The target is the MATH domain of TNF receptor-associated factor 6 from Cercocebus atys.

Target sequence: NGIYIWKIGNFGMHLKCQEEEKPVVIHSPGFYTGKPGYKLCMRLHLQLPTAQRCANYISLFVHTMQGEYDSHLPWPFQGTIRLTILDQSEAPVRQNHEEIMDAKPDLLAFQRPTIPRNPKGFGYVTFMHLEALRQRTFIKDDTLLVRCEV

Starting binder: DIVEKFFKKIDELLDELGKENGLTEEDIEELKKLIKPQPDPDSSEEDKKKFVNYSIRKYKKRKQ

Folding the sequences together gives this model.
């Protein structure tokens, strides 16, 4: 099944860097959507307090990567990608922050990459405002959980 | 800067290509609010145009 959960530890350190106006850009490990499946990774930004209309947002993008099964897969990538920051509170009160996106096959971001990681991603400049993280339990044990489901 | 330039360019393309495709100013303003997800802010102008054209086509199909 095409579900990957990216555990971002030491998240308080990243938030401190953002507050100090230091760039925060991190990439997940590569992961497969299945066997056979596409190889993907995620890229997360903490947008600076001084970043005009995107100030204090989490940006989240998906990149295609060169994978073991590429010659047996259809290209460009076509499908639905569900991106979620998990609310780690106890059920039944959990409310995840989630967006669902469809591939735009004509874009470079969805072409079969010719280098290990597609240099162009597709996603959300304004995925989730950092103030929203203060609600519920999105950060638990200094860890943010980001789920990608394909 | 790069992100702000990106949004300015997307807005310009929506105004221009939306009008060319028969969208009203109200339609274009509504579409500007719906424009996410999006490509990387540093995407080529060609990809930005492709993205905007896809967005307009999707919007028009929903209105029918």
């Amino acid at each position: 099944n095409g579900i990957y959960i990216w555990k971002i530890g030491n998240f308080g350190m990243h938030l401190k860097c953002q507050e100090e106006e230091k760039p925060v850009v991190i990439h997940s490990p590569g992961f497969y959507t299945g066997k056979p499946g596409y190889k993907l990774c995620m890229r997360l930004h903490l947008q600076l307090p001084t970043a005009q209309r995107c100030a204090n947002y989490i940006s989240l993008f998906v990149h295609t990567m060169q994978g073991e099964y590429d010659s047996h897969l259809p290209w460009p990538f076509q499908g639905t990608i569900r991106l979620t920051i998990l609310d780690q509170s106890e059920a039944p009160v959990r409310q995840n922050h989630e967006e669902i996106m469809d591939a735009k096959p004509d874009l470079l971001a969805f072409q079969r990459p010719t280098i290990p990681r597609n240099p162009k991603g597709f996603g959300y400049v304004t995925f989730m405002h950092l103030e929203a993280l203060r609600q519920r339990t999105f950060i638990k044990d200094d860890t943010l959980l980001v789920r990608c489901e394909v | 800067d790069i992100v702000e330039k990106f949004f300015k360019k997307i807005d310009e393309l929506l105004d221009e290509l939306g009008k060319e495709n028969g969208l009203t100013e109200e339609d274009i303003e509504e579409l500007k609010k719906l424009i996410k997800p999006q490509p990387d802010p540093d995407s080529s102008e060609e990809d930005k145009k492709k993205f905007v054209n896809y967005s307009i086509r999707k919007y028009k199909k929903r209105k029918q």

Every structure and effect described here comes from computational prediction, not from measurement.

## Trial 1

Problem: In the binder's loop, Pro37 rests against target Met101, Phe122, Gly123 and Tyr124, while Asp42 forms a salt bridge with target Lys120. What do P37M and D42M do?

Solution: The design ranks far worse than its parent, the starting binder, and has no reliable bound pose. Methionine may crowd the proline's site, and the salt bridge becomes impossible.

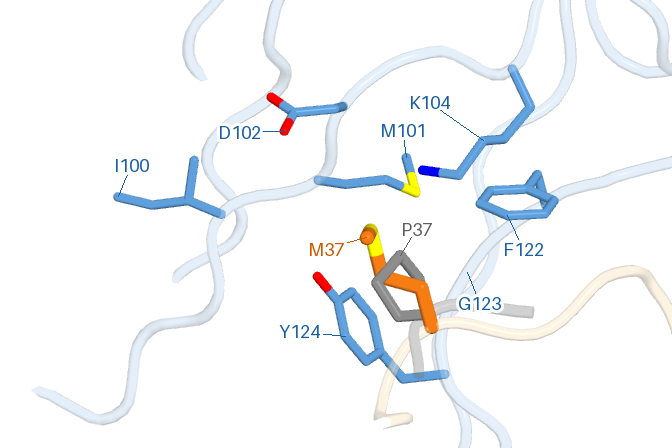
P37M near target Met101, Phe122 and Tyr124, with the old side chain gray, the new one orange and the target blue. These views use one predicted model apiece and draw its polar contacts as dashes; the text goes by what most predictions agree on, which may be fewer bonds.

## Trial 2

Problem: Binder Pro39 and Phe51 touch target Phe122, Asp40 pairs with target Arg43, and Asp47 hydrogen-bonds to the target's Leu108 backbone. How do P39Q, D40Q, D47W and F51V fare?

Solution: They are expected to reduce affinity greatly. No dependable pose emerges, perhaps because two acidic anchors and the packing around Phe122 are disturbed together.

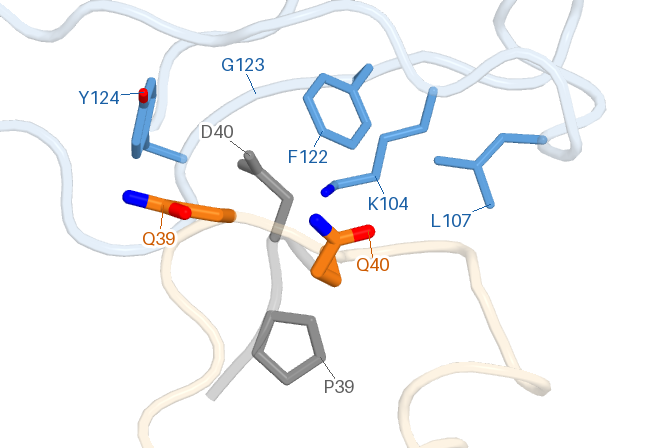
D40Q and P39Q near target Phe122 and Tyr124, with the parent overlaid on the new pose.

## Trial 3

Problem: Binder Lys36, Pro37 and Gln38 run along target Phe122 to Thr126, and Lys58 lies near target Lys104. What follows from K36W, P37L, Q38L and K58E?

Solution: A far weaker binder is expected, and its placement is uncertain. A larger residue 37 is again a suspect, though the substitutions cannot be separated.

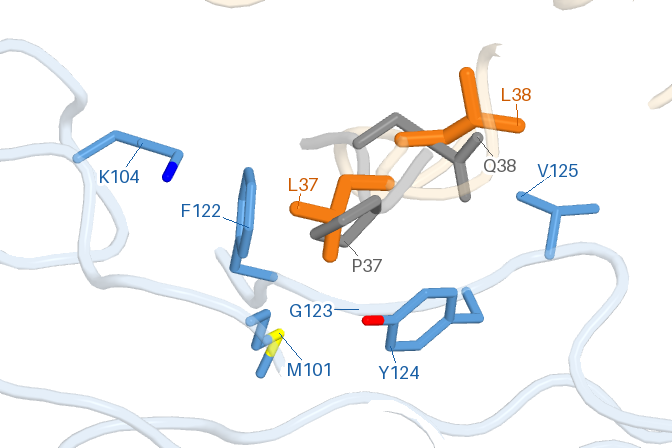
P37L and Q38L beside target Met101, Phe122 and Val125.

## Trial 4

Problem: Binder Val3 touches target Cys54, while Pro37, Gln38 and Asp42 meet target Met101, Gly123 and Lys120, respectively. How does a design with V3E, P37Q, Q38Y and D42G rank?

Solution: It ranks worse. Glu3 hydrogen-bonds to target Gln47, Gln37 to target Ile100 and Tyr124, and Tyr38 keeps the backbone bond to Gly123. These may not repay the loss of the Lys120 salt bridge and of binder Lys36's packing against Tyr124.

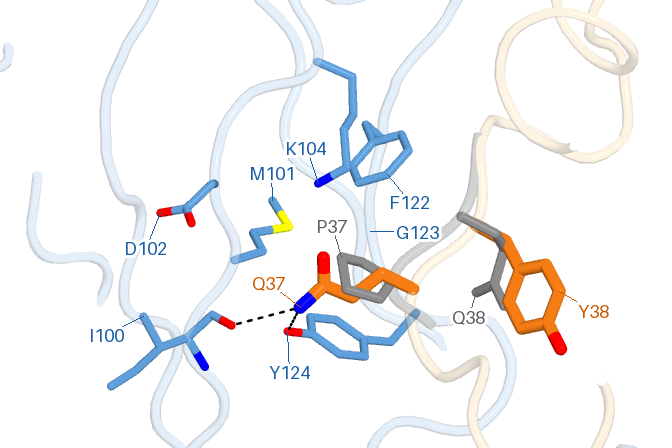
P37Q and Q38Y with target Ile100, Gly123 and Tyr124.

## Trial 5

Problem: Binder Lys36 hydrogen-bonds to target Thr126 and Lys50 to target Asp106; Tyr54 touches target Lys104, and Lys8 has no lasting partner. What do K8Y, K36H, K50I and Y54M do?

Solution: They are expected to reduce affinity. His36, Ile50 and Met54 lie against target Tyr124, Leu107 and Lys104, respectively, while Tyr8 stays free. The lost lysine hydrogen bonds may be the cost.

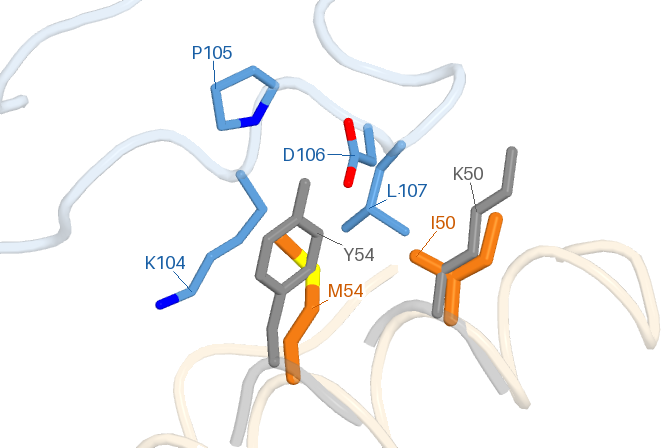
Y54M and K50I beside target Lys104, Asp106 and Leu107.

## Trial 6

Problem: Binder Gln38, Asp40, Asp47 and Tyr54 contact target Gly123, Arg43, Leu108 and Lys104, respectively. What comes of Q38W, D40Y, D47F and Y54K?

Solution: The design ranks far worse, with no trustworthy pose. Aromatic rings probably cannot stand in for the carboxylates that meet the arginine and the Leu108 backbone.

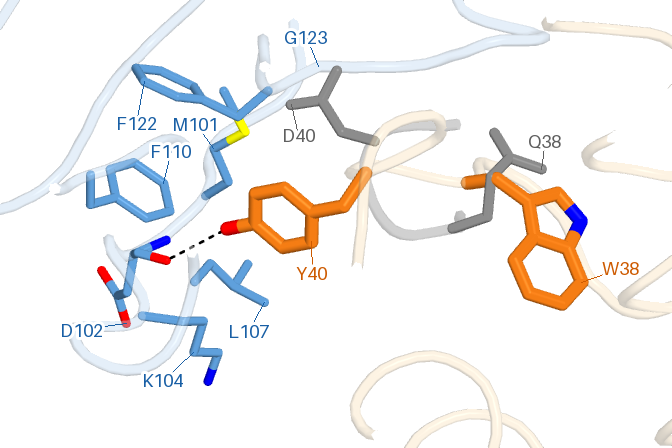
D40Y and Q38W near target Met101 and Phe122, with the parent overlaid on the new pose.

## Trial 7

Problem: Binder Pro37 sits against target Met101, Phe122, Gly123 and Tyr124, and Gln38 bonds to the backbone of target Gly123 and Val125. How do P37A and Q38Y fare?

Solution: They are expected to enhance affinity, and this design becomes the parent. Ala37 still touches Met101, Phe122 and Tyr124, and Tyr38 keeps only the backbone bond to Gly123. Alanine may fit this hydrophobic site while relaxing the loop, though neither substitution is tested alone.

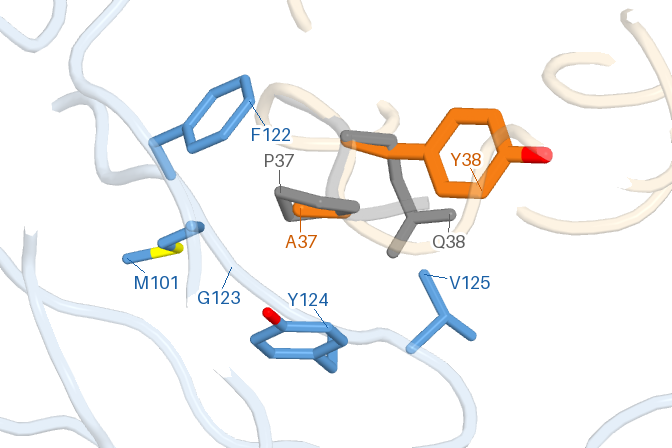
P37A and Q38Y with target Met101, Phe122, Gly123 and Tyr124.

## Trial 8

Problem: Binder Val3, Ala37, Asp47 and Tyr54 touch target Cys54, Met101, Leu107 and Lys104, respectively. What is the effect of V3E, A37L, D47E and Y54D?

Solution: Predicted affinity falls sharply, and the binder cannot be placed reliably. Leucine may be too large at position 37, as in trial 3.

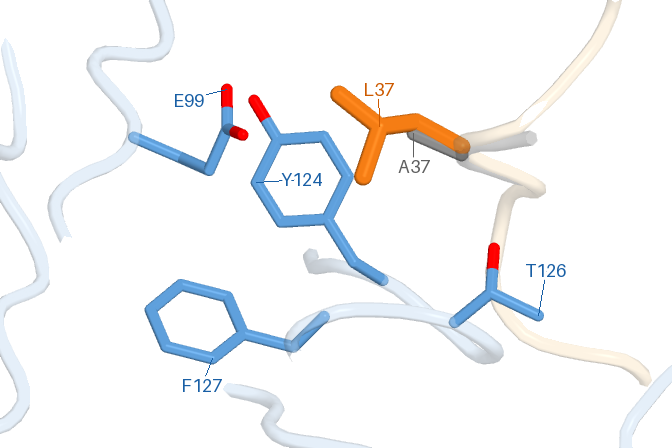
A37L near target Glu99 and Tyr124, with the parent overlaid on the new pose.

## Trial 9

Problem: Binder Glu4 pairs with target Arg53, and Ala37 nestles against target Met101, Phe122 and Tyr124. What happens with E4G and A37W?

Solution: This is expected to be a far weaker binder. Gly4 loses the salt bridge. Trp37 reaches target Ala103, Pro105 and Phe110, but both it and binder Pro39 leave Phe122, suggesting that its bulk displaces the loop.

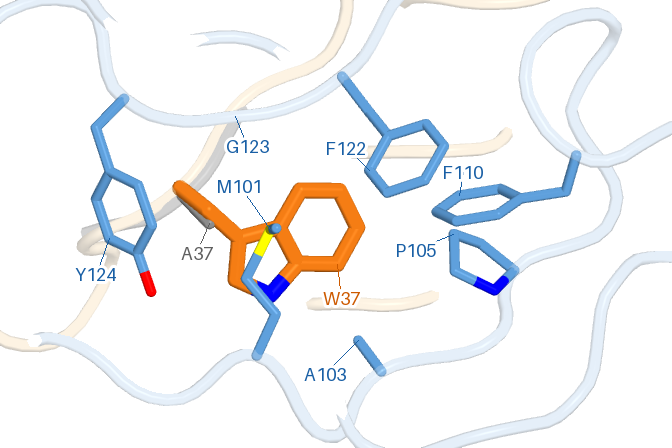
A37W among target Met101, Ala103, Pro105 and Phe110.

## Trial 10

Problem: Binder Asp40 pairs with target Arg43, Ser43 grazes target Lys120, and Lys50 and Tyr54 touch target Asp106 and Lys104. How do D40Q, S43W, K50R and Y54E rank?

Solution: Together they rank far worse. Gln40 hydrogen-bonds to target Arg43 and His63, Trp43 adds packing around Lys120, Arg50 only brushes the target, and Glu54 approaches the like-charged Asp106. Losing the charge at position 40 plausibly outweighs the new contacts.

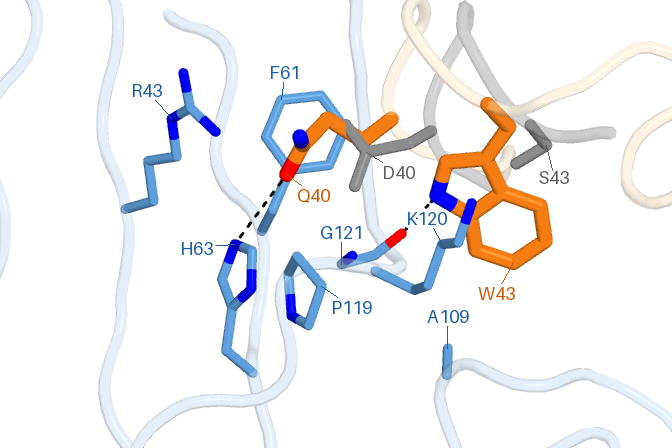
D40Q and S43W with target Arg43, His63 and Lys120.

## Trial 11

Problem: Binder Tyr38 and Asp47 hydrogen-bond to the target backbone at Gly123 and Leu108, respectively. What do Y38S and D47I do?

Solution: A large drop in affinity is expected. Ser38 keeps its backbone bond, whereas Ile47 merely touches Leu108, and binder Asp42 loses its backbone bond to target Lys120. The missing aspartate is a plausible cause, although serine may also loosen the loop.

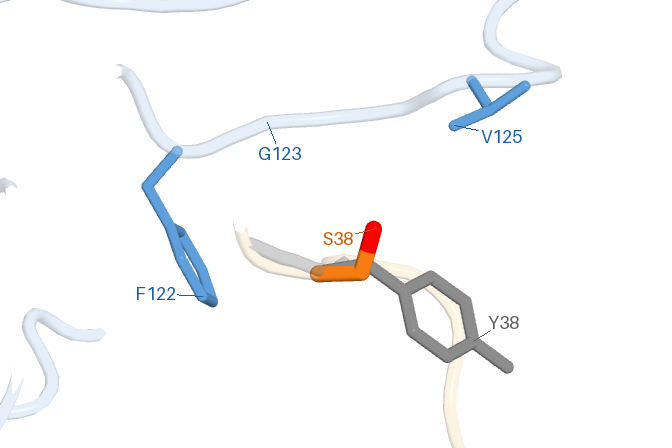
Y38S beside target Phe122, Gly123 and Val125.

## Trial 12

Problem: Binder Phe7 touches target Arg53 and Val125, Tyr38 bonds to target Gly123, Tyr54 meets target Lys104, and Ile10 has no stable contact. What about F7L, I10M, Y38M and Y54E?

Solution: The design ranks about the same, so the parent stays. Leu7 retains Arg53, Met38 keeps the backbone bond, and Glu54 disengages. Binder Phe6 takes over at Val125, which may compensate.

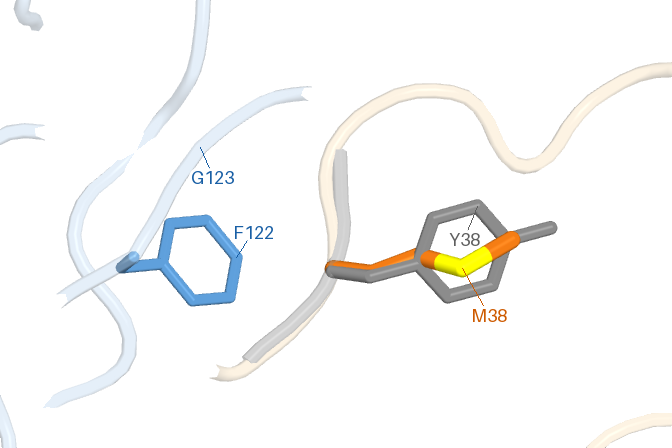
Y38M next to target Phe122 and Gly123.

## Trial 13

Problem: Binder Tyr38 bonds to target Gly123, and Lys58 pairs with target Asp102 but sits near target Lys104. Binder Lys8 and Arg62 lack steady partners. How do K8N, Y38V, K58E and R62A fare?

Solution: They are expected to enhance affinity slightly and are carried forward. Val38 keeps the backbone bond, Asn8 grazes target Arg53, and binder Tyr54 gains hydrogen bonds to target Asp106. Glu58 has no firm contact here, but relieving repulsion with Lys104 may help.

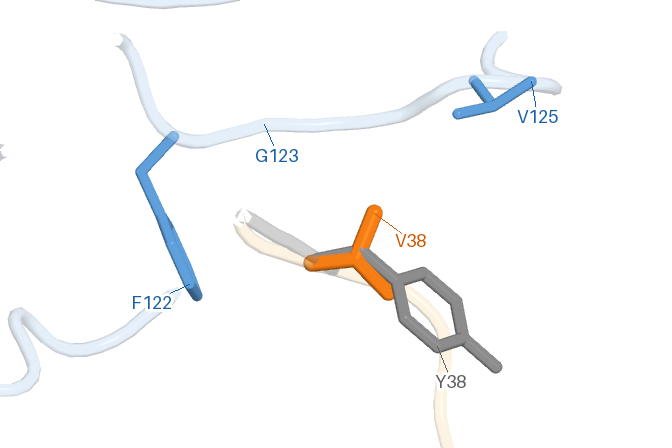
Y38V beside target Phe122, Gly123 and Val125.

## Trial 14

Problem: Binder Val38 bonds to target Gly123, and Tyr54 spans target Lys104 to Asp106; Lys33 and Ser44 make no lasting contact. What follows from K33R, V38A, S44E and Y54I?

Solution: Expected affinity is essentially unchanged, and the parent stays. Ala38 preserves the backbone bond. Ile54 exchanges hydrogen bonds to Asp106 for packing against target Leu107, perhaps an even trade.

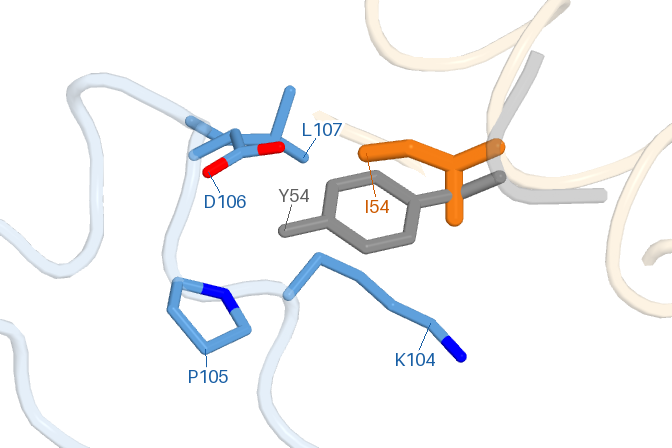
Y54I with target Lys104, Asp106 and Leu107.

## Trial 15

Problem: Binder Leu17, Ser44 and Lys48 have no steady target partner, while Tyr54 hydrogen-bonds to target Asp106. How do L17F, S44E, K48I and Y54I rank?

Solution: The design ranks slightly better and becomes the parent. Ile54 touches target Lys104 and Leu107, and binder Asp47 adds packing against target Leu108. Trial 14 shares S44E and Y54I, so L17F or K48I may help indirectly, but the contacts do not settle this.

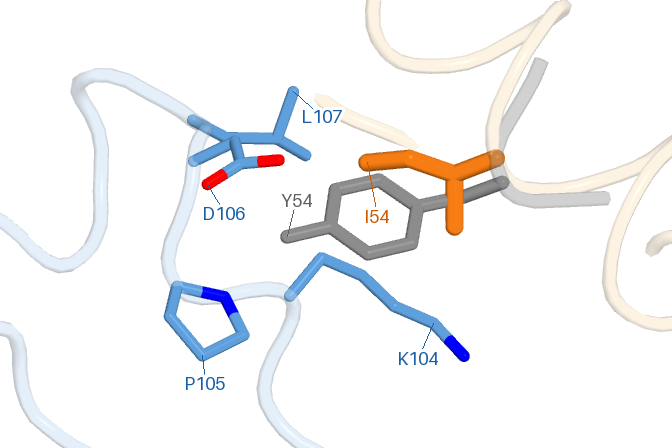
Y54I against target Lys104, Pro105 and Leu107.

## Trial 16

Problem: Ile10, Asp15, Glu25 and Lys33, in the binder's first two helices, make no stable target contact. What do I10M, D15N, E25D and K33R do?

Solution: The ranking hardly moves, and the parent is retained. The new residues also stay off the interface. Binder Lys36 loses a salt bridge to target Glu99, suggesting that this pair is dispensable.

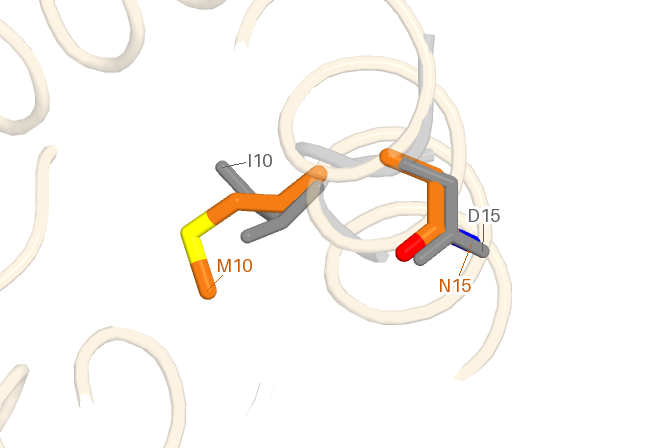
I10M and D15N, with no target residue near enough to draw.

## Trial 17

Problem: Binder Val3, Phe7, Val38 and Ile54 contact target Cys54, Arg53, Gly123 and Leu107, respectively. What comes of V3P, F7L, V38Q and I54K?

Solution: A weaker binder is expected. Pro3 shifts to target Gln47, Leu7 and Gln38 touch target Val125, and Lys54 leaves Leu107 to pair with target Asp106. Binder Glu4 loses its bonds to Arg53, so proline may be disturbing the start of the first helix.

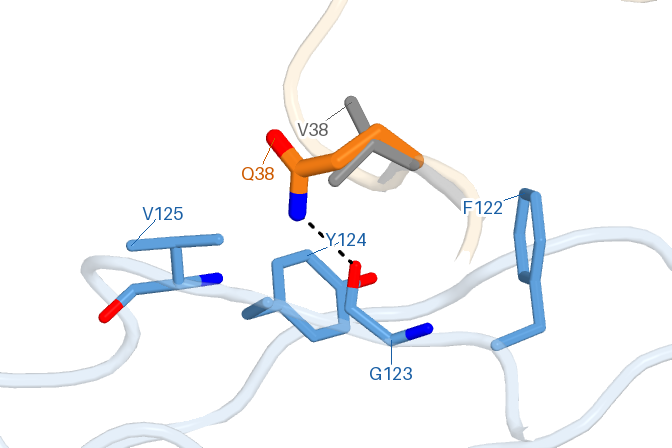
V38Q alongside target Gly123 and Val125.

## Trial 18

Problem: Binder Glu4 and Asp40 pair with target Arg53 and Arg43, while Val38 and Pro39 meet target Gly123 and Phe122. How do E4W, V38W, P39H and D40I fare?

Solution: They rank far worse, leaving no credible pose. Removing both acidic partners of the arginines is a likely reason, and bulk in the loop may add to it.

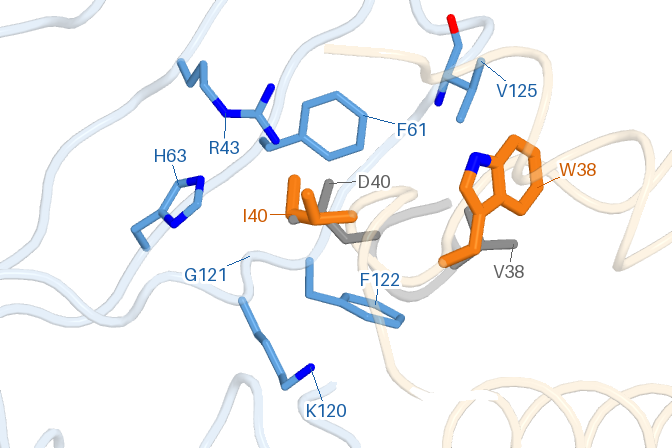
D40I and V38W near target Arg43, Phe61 and Phe122.

## Trial 19

Problem: Binder Glu4, Lys36 and Glu58 form salt bridges with target Arg53, Glu99 and Lys104, and Arg57 brushes target Asp106. What do E4Q, K36L, R57N and E58W do?

Solution: They are expected to reduce affinity. Leu36 still touches target Tyr124, but the salt bridges vanish. Since the Glu99 pair seems dispensable in trial 16, the glutamates may matter more.

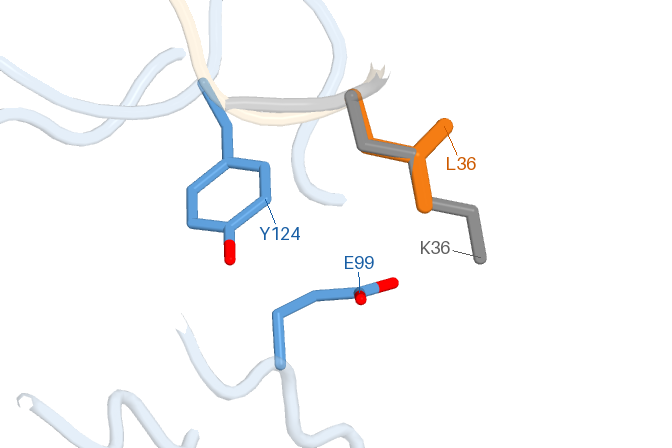
K36L beside target Glu99 and Tyr124.

## What the target wants

The best design comes from trial 15 and ranks far better than the start. It carries K8N, L17F, P37A, Q38V, S44E, K48I, Y54I, K58E and R62A.

Final binder: DIVEKFFNKIDELLDEFGKENGLTEEDIEELKKLIKAVPDPDSEEEDIKKFVNISIREYKKAKQ

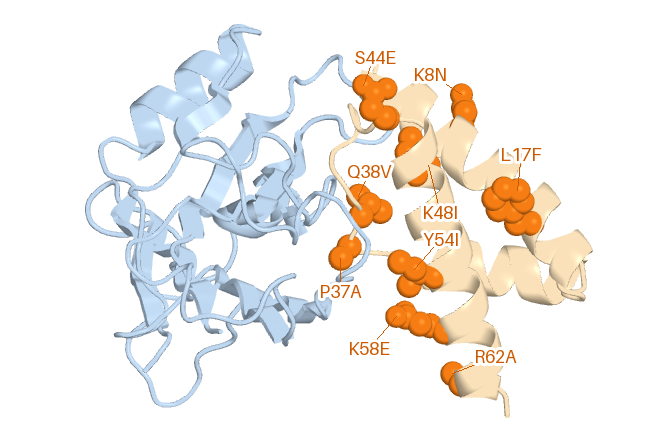
The final complex, with the target pale blue, the binder pale orange and side chains that differ from the start as orange spheres.

The predictions favor a binder loop, residues 36 to 42, whose backbone bonds to target Gly121 and Gly123. Substitutions always come in groups, so individual preferences are inferences. Binder position 37 is best kept small against target Met101, Phe122 and Tyr124. Position 38 works through its backbone and accepts tyrosine, methionine, valine or alanine. Binder Pro39 and Phe51 supply hydrophobic cover for target Phe122, as Pro41 does for target Phe61.

Acidic side chains are favored at binder positions 4, 40, 42 and perhaps 58, facing target Arg53, Arg43, Lys120 and Lys104, along with Asp47 at the target's Leu108 backbone. Hydrophobic residues suit binder positions 3 and 7, near target Cys54 and Val125, while position 54 is fairly tolerant.

The predictions disfavor enlarging binder residue 37, replacing Asp40 or Asp47, and trading charged anchors for bulk, even when that bulk adds contacts.